The starting design is a 64-residue minibinder that lays two helices against a response regulatory domain-containing protein from Marispirochaeta.

Target: MNSEGQKVILVCDDEDLMRQVAGSILERAGYAVLHAAGGEEAVLTYQRKSPEVDLVLMDLSMPEESGLDVFRRLKACDAKVRVLFSSGFQNDERLETALREGALGFLQKPYTMDKMLRMVRKYV

Starting design: MSKKEKKKKLREDLKKLLEIYPKLEAIKEKVGKDKNKPAYSTVKEMQDYVLMIIHYVAHEIKKI

The predicted pose of the binder on its target:
């Protein structure tokens, strides 16, 4: 939660245009949004802002470093980190692993605006 | 067409879709705060279809 009392969502996705639409939906719903294009930026941003970050929306399938690997790095920084994964169109074994390792849940693509907001509200 | 050129074209298509999304949001606000009216729900459905198309295009980009 930031100084203005807004819940803060860190959106991590290497596809900047997808990240922009997700951010726009969240901002219109009243959330503050932080952006990360990949794992390195996500970890640095989380470390700088972690008291304020209420939820991380993490893309599972990123080419340089998978969302699962980024999740493990975030947990190393903060064992209480709250992560909701965005998963692709197909089943992914990494999602099962992420859930076993403490991820809150997942948001299966393709999803509607309402489904995204409902899942974020459940876990933020 | 090279992988690089194909990805660039798909990203241009994705940018066009992203221009449509906020326009639909503005229209939704103008057609009424009355969420029971058919115009509001119709624009909301259009937004959901645009978002789904955005997901499909982004998926194609990731496959390259």

The binder's first helix runs along target Leu17, Val21 and Ile25, with salt bridges at either end. The second covers target Met18, Phe89 and the stretch from Lys109 to Asp114, and places binder Lys62 among target Asp13, Asp14 and Asp59.

All structures and effects here come from comparing computed models, not from measurement. Each candidate edits the baseline, the best design so far, and residues belong to the binder unless marked as the target's.

Q: Lys44 rests on target Met113 and forms a salt bridge with target Asp114. What does K44H do?

A: Predicted affinity holds steady, and the baseline stays. His44 keeps both partners, and its hydrogen bond to target Asp114 may compensate for the lost salt bridge.

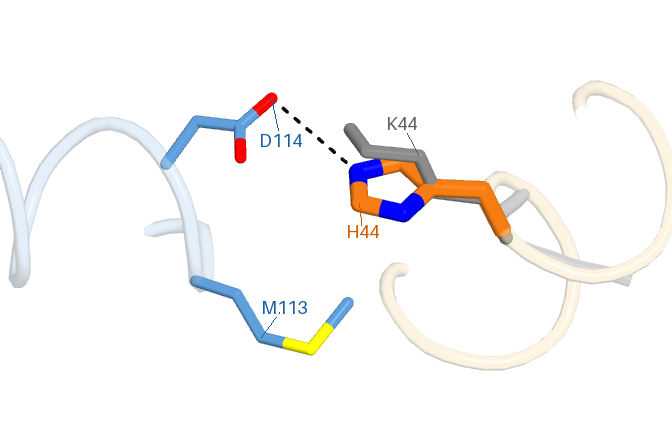
K44H beside target Met113 and Asp114, with the old side chain gray, the new one orange and target residues blue. Each close-up shows one of several predicted models, with close polar atoms joined by dashes; only those that persist from model to model count as bonds in the text.

Q: His55 lies against target Met18, Lys109, Pro110 and Tyr111. How does H55Q fare?

A: Computed binding goes up, making this the baseline. Gln55 leaves target Lys109, keeps the other contacts and hydrogen-bonds to the backbone of target Tyr111. A modestly sized, neutral amide probably suits this loop better than the ring does.

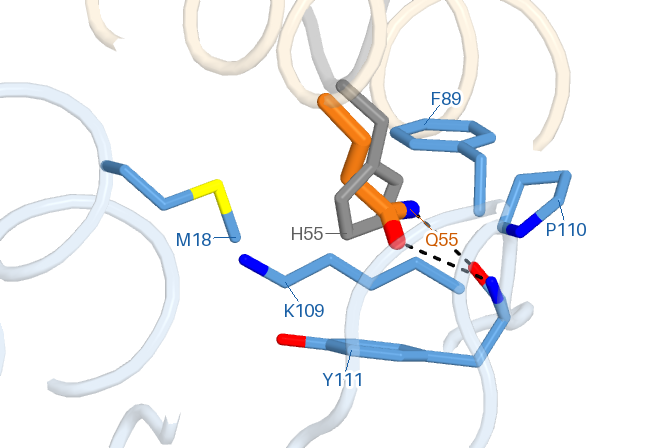
H55Q with target Met18, Phe89, Lys109, Pro110 and Tyr111.

Q: Glu29 pairs with target Arg28, while Pro38 has no lasting target contact. What follows from E29D with P38E?

A: The candidate comes out ahead in the prediction, and both edits are kept. Asp29 retains the salt bridge and Glu38 finds no partner, so the contacts do not explain the gain.

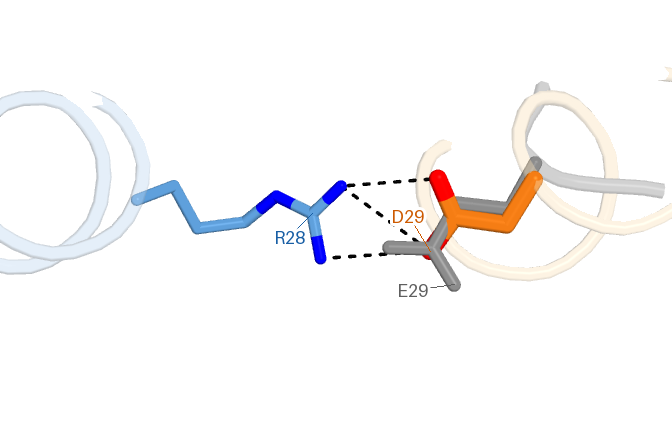
E29D beside target Arg28.

Q: Gln47 now leans on target Met113. What happens with Q47M?

A: Computed binding is about the same, so Gln47 stays. Met47 makes no steady contact, which suggests that this one contributes little.

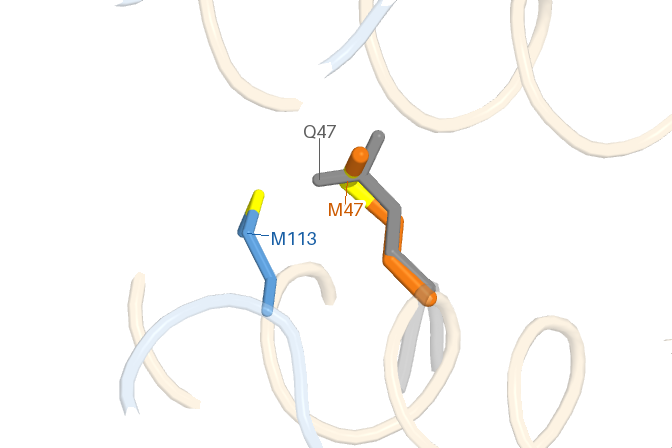
Q47M beside target Met113.

Q: Neither Val31 nor the terminal Ile64 engages the target. What about V31A with I64A?

A: The predicted effect is neutral, and neither edit is kept. The alanines also stay off the interface.

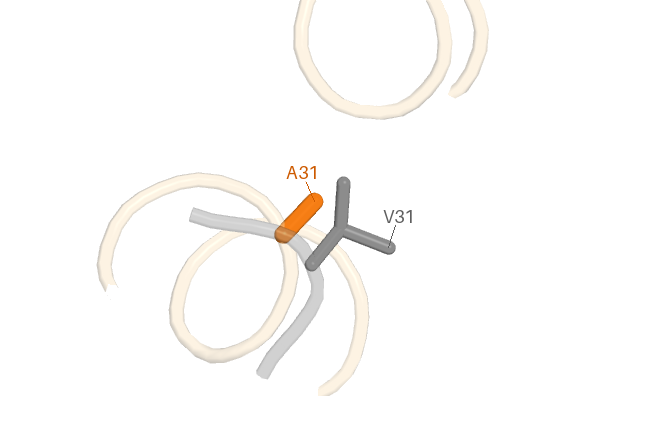
V31A, with no target residue near enough to draw.

Q: Tyr21 sits on target Val21 and Ile25, and Met52 on target Pro110. How do Y21F and M52I compare?

A: Predicted affinity increases, and both enter the baseline. Phe21 adds target Met113 to its contacts, while Ile52 stays on target Pro110. A ring without the hydroxyl may suit this nonpolar patch, though either edit could be responsible.

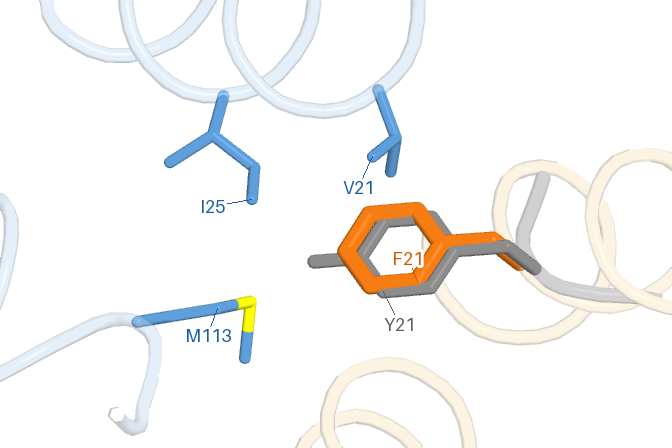
Y21F among target Val21, Ile25 and Met113.

Q: Glu25 pairs with target Arg28, Ile54 touches target Val21, and Tyr56 meets target Phe89 and Pro110. What do E25Q, I54M and Y56H bring?

A: This candidate is expected to be a stronger binder and becomes the baseline. Gln25 still touches target Arg28 without the salt bridge, and His56 keeps only target Phe89. Met54 and Ala58 gain target Met18, while Gln55 shifts from it to target Phe89. Flexible methionine may fill the nonpolar surface better, but its share cannot be isolated.

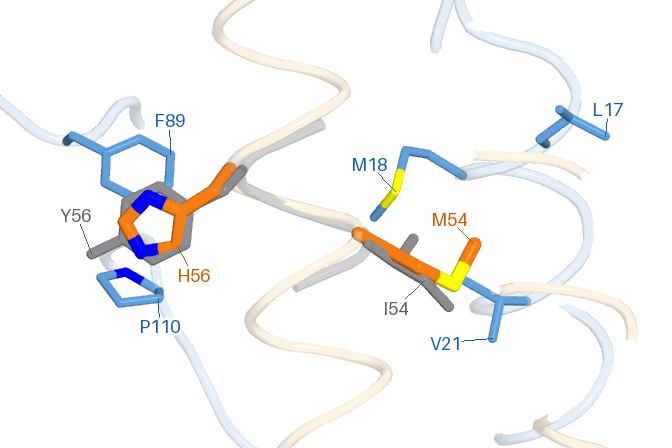
I54M and Y56H with target Leu17, Met18, Val21, Phe89 and Pro110.

Q: Lys37, in the second helix, has no steady target partner. Does K37P matter?

A: The prediction shows little change, so Lys37 remains. Pro37 makes no contact either, and may be tolerated because it sits early in the helix.

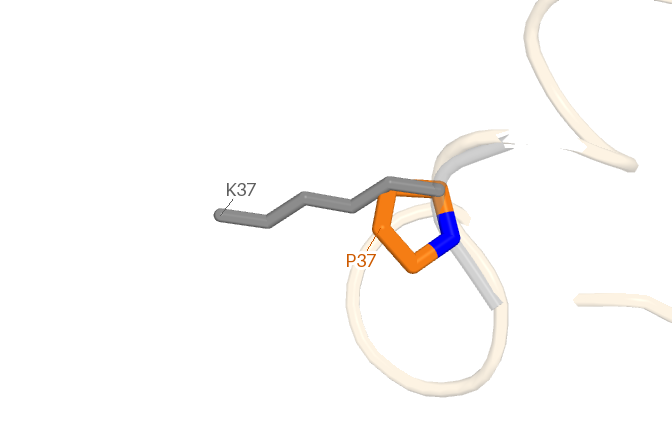
K37P, with no target residue close by.

Q: Val31 lies in the first helix, off the interface. What does V31P do?

A: Computed binding goes down, and the edit is dropped. Pro31 gains no contact. Since alanine is tolerated here, proline probably disturbs the helix, as it lacks the backbone hydrogen needed for helical bonding.

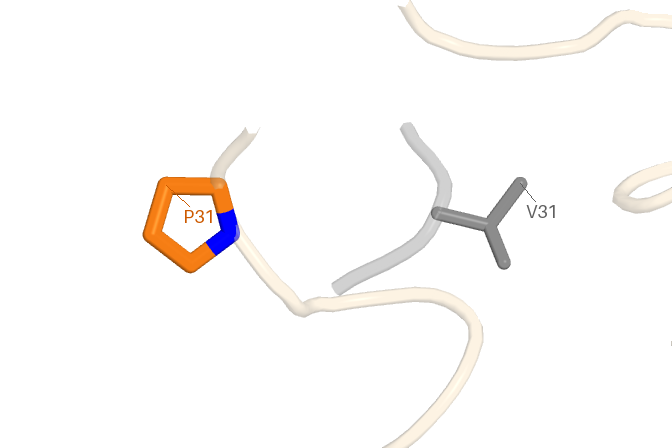
V31P, with the old binder laid onto the new pose and no target residue nearby.

Q: Lys44 pairs with target Asp114, Ala58 touches target Met18, and Ile64 has no partner. What comes of K44H, A58G and I64V?

A: Predicted affinity stays level, leaving the baseline in place. His44 again touches target Met113 and hydrogen-bonds to target Asp114, while Gly58 and Val64 have no steady contacts. Leu14 picks up target Met18, perhaps offsetting the loss at position 58.

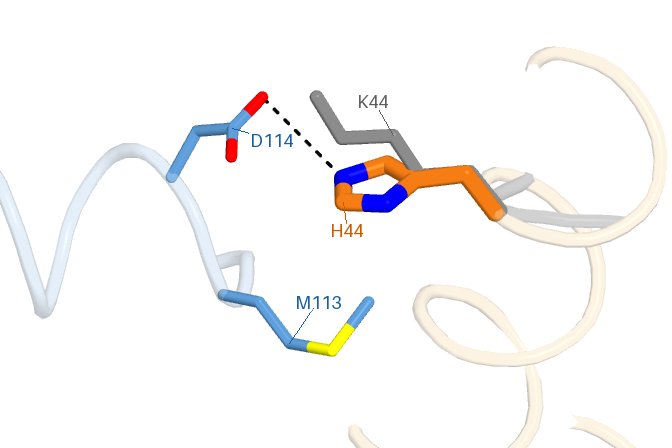
K44H with target Met113 and Asp114.

Q: Ile52 rests on target Pro110, and Gln55 meets target Phe89, Pro110 and Tyr111. How do I52V and Q55R fare?

A: The candidate comes out far behind in the prediction and is discarded. Val52 keeps its contact, and Arg55 keeps the backbone hydrogen bond to target Tyr111 and even adds a bond to that residue, though Leu51 loses touch with it. Arginine's bulk and positive charge near target Lys109 may be costly, but the smaller valine could contribute.

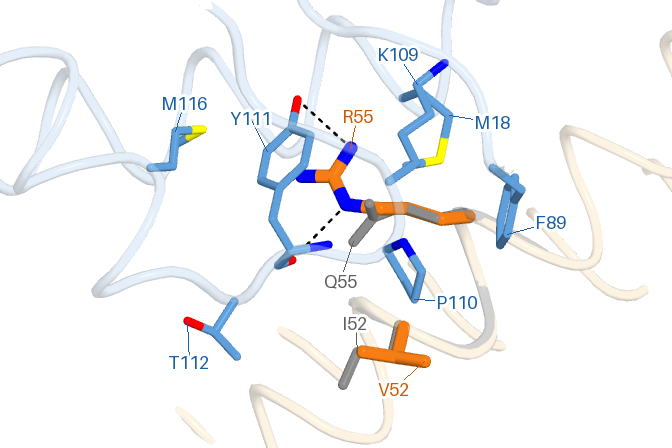
Q55R and I52V with target Met18, Phe89, Lys109, Pro110 and Tyr111.

Q: Arg11 pairs with target Glu15, Leu51 nestles among target Val21, Ile25 and Tyr111 to Met113, and Lys62 bridges the target's aspartate cluster. What about R11Q, L51I and K62N?

A: Predicted affinity decreases, so none is kept. Gln11 only grazes target Leu17, Ile51 holds just target Val21 and Ile25, and Asn62 disengages. Lost charge pairing and poorer packing are both plausible causes.

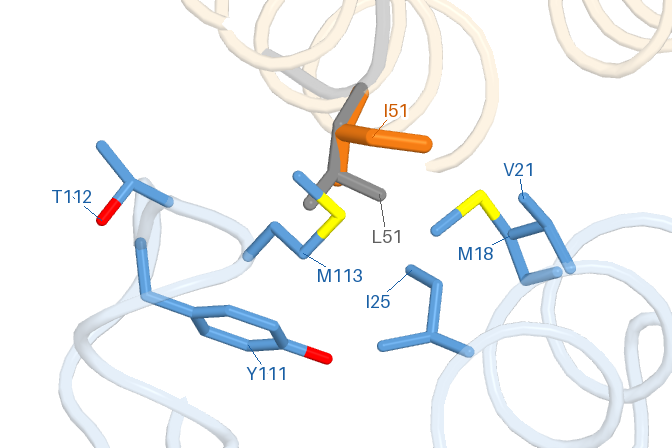
L51I among target Met18, Val21, Ile25, Tyr111, Thr112 and Met113.

Q: Arg11 pairs with target Glu15, while Asp48 touches target Thr112 and hydrogen-bonds to the backbone of target Met113. What do R11K and D48T change?

A: Computed binding hardly moves, and the baseline stands. Lys11 preserves the salt bridge and Thr48 the hydrogen bond, which seems sufficient even though Leu51 and Lys62 lose some contacts.

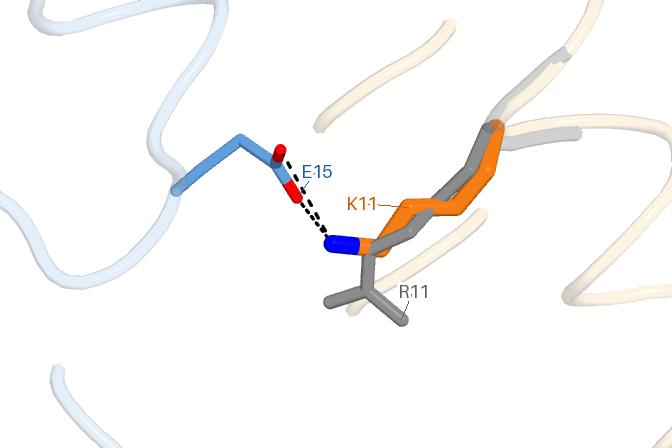
R11K beside target Glu15.

Q: Glu45, in the second helix, makes no regular target contact. What is the effect of E45A?

A: The candidate ties with the baseline in the prediction and is set aside. Ala45 likewise has no partner.

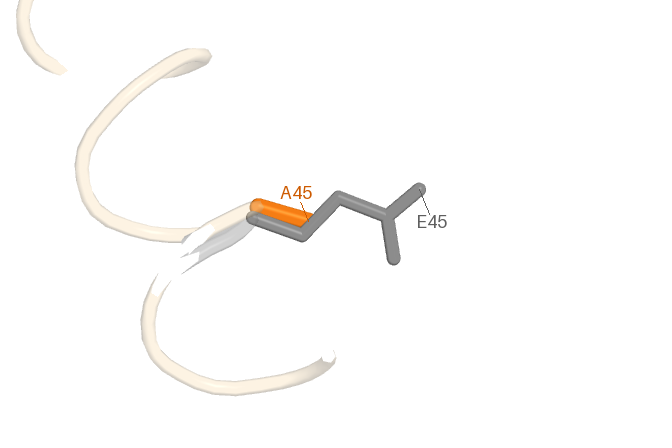
E45A, with no target residue in range.

Q: Ile61 just brushes target Glu15. How does I61L compare?

A: Expected binding is much the same, so Ile61 stays. Leu61 makes the same glancing contact, probably too slight for shape to matter.

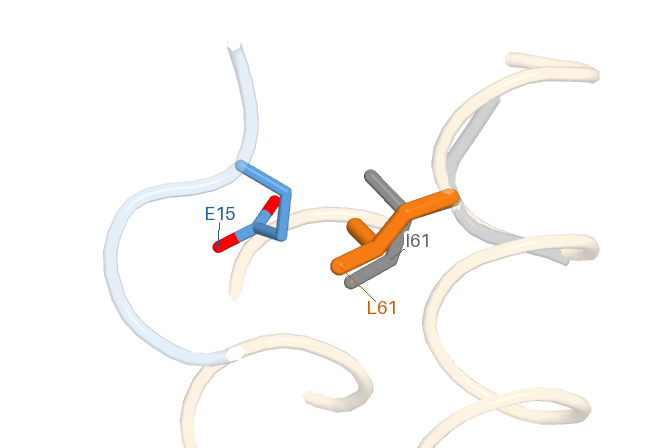
I61L near target Glu15.

Q: Asp29 pairs with target Arg28, and Met54 covers target Met18 and Val21. What happens with D29K and M54I?

A: The predicted effect is negative, and both are dropped. Lys29 loses the salt bridge, while Ile54 and Ala58 lose target Met18. Either the charge reversal or the reduced packing could account for it.

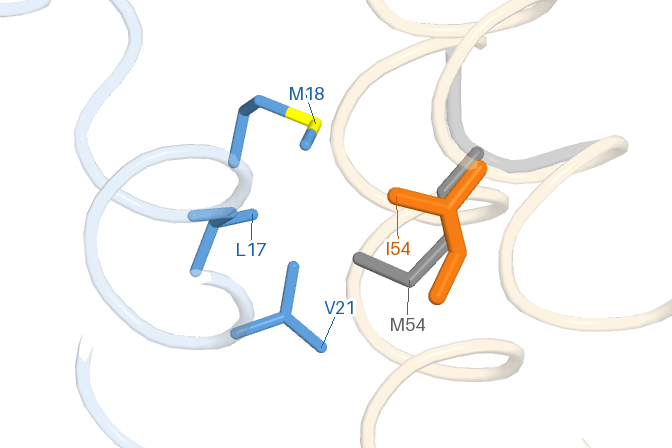
M54I with target Leu17, Met18 and Val21.

Q: Binder Asp13 and Ile20 sit in the first helix without engaging the target. Do D13V and I20T matter?

A: Predicted affinity is essentially unchanged, and neither is carried forward. Both new side chains remain outside the interface.

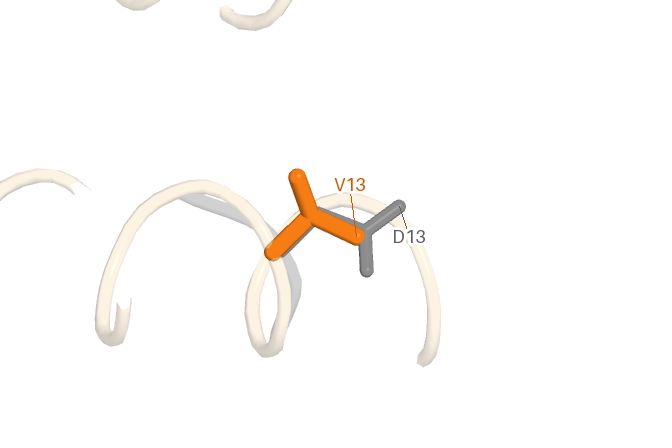
D13V, with no target residue close enough to show.

Q: Leu14 lies on target Glu15 and Leu17, and Asp48 meets target Thr112 and the backbone of target Met113. What follows from L14K with D48L?

A: This is expected to be a much weaker binder, so the baseline stays. Lys14 only skims target Leu17, and Leu48 trades the hydrogen bond for packing on target Ser24, Ile25 and Met113. Arg11 loses its salt bridge, and Leu18 and Phe21 leave target Val21, suggesting that the edits together unseat the first helix.

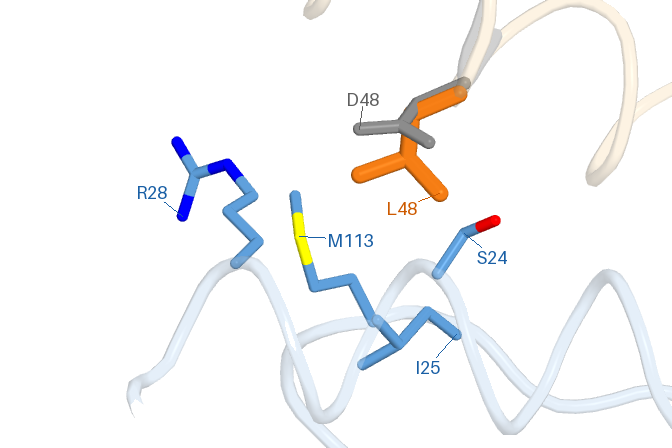
D48L with target Ser24, Ile25, Arg28 and Met113, the old binder laid onto the new pose.

The best design overall carries Y21F, E25Q, E29D, P38E, M52I, I54M, H55Q and Y56H, and comes out far ahead of the start in the prediction, with a confidently modelled interface.

Final design: MSKKEKKKKLREDLKKLLEIFPKLQAIKDKVGKDKNKEAYSTVKEMQDYVLIIMQHVAHEIKKI

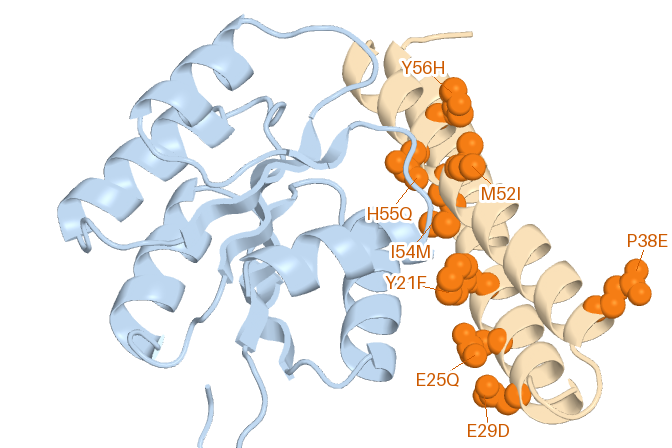
The whole final complex, with the target pale blue, the binder pale orange and side chains that differ from the start as orange spheres.

Against this target, the predictions favor a nonpolar core of binder Leu14, Leu18, Phe21, Leu51 and Met54 over target Leu17, Met18, Val21, Ile25 and Met113, with Ile52 on target Pro110. Beside it, they favor polar groups that bond to the target's backbone: neutral glutamine at position 55, the only gain traced to a single edit, and aspartate or threonine at 48. Complementary charges line the rim, with arginine or lysine at 11 for target Glu15, Asp29 for target Arg28, and Lys62 for the aspartate cluster.

The predictions argue against proline at 31. With less certainty, because the edits come in groups, they also disfavor positive charge at 14, 29 or 55, leucine at 48, isoleucine at 51 or 54, and removing the charges at 11 and 62.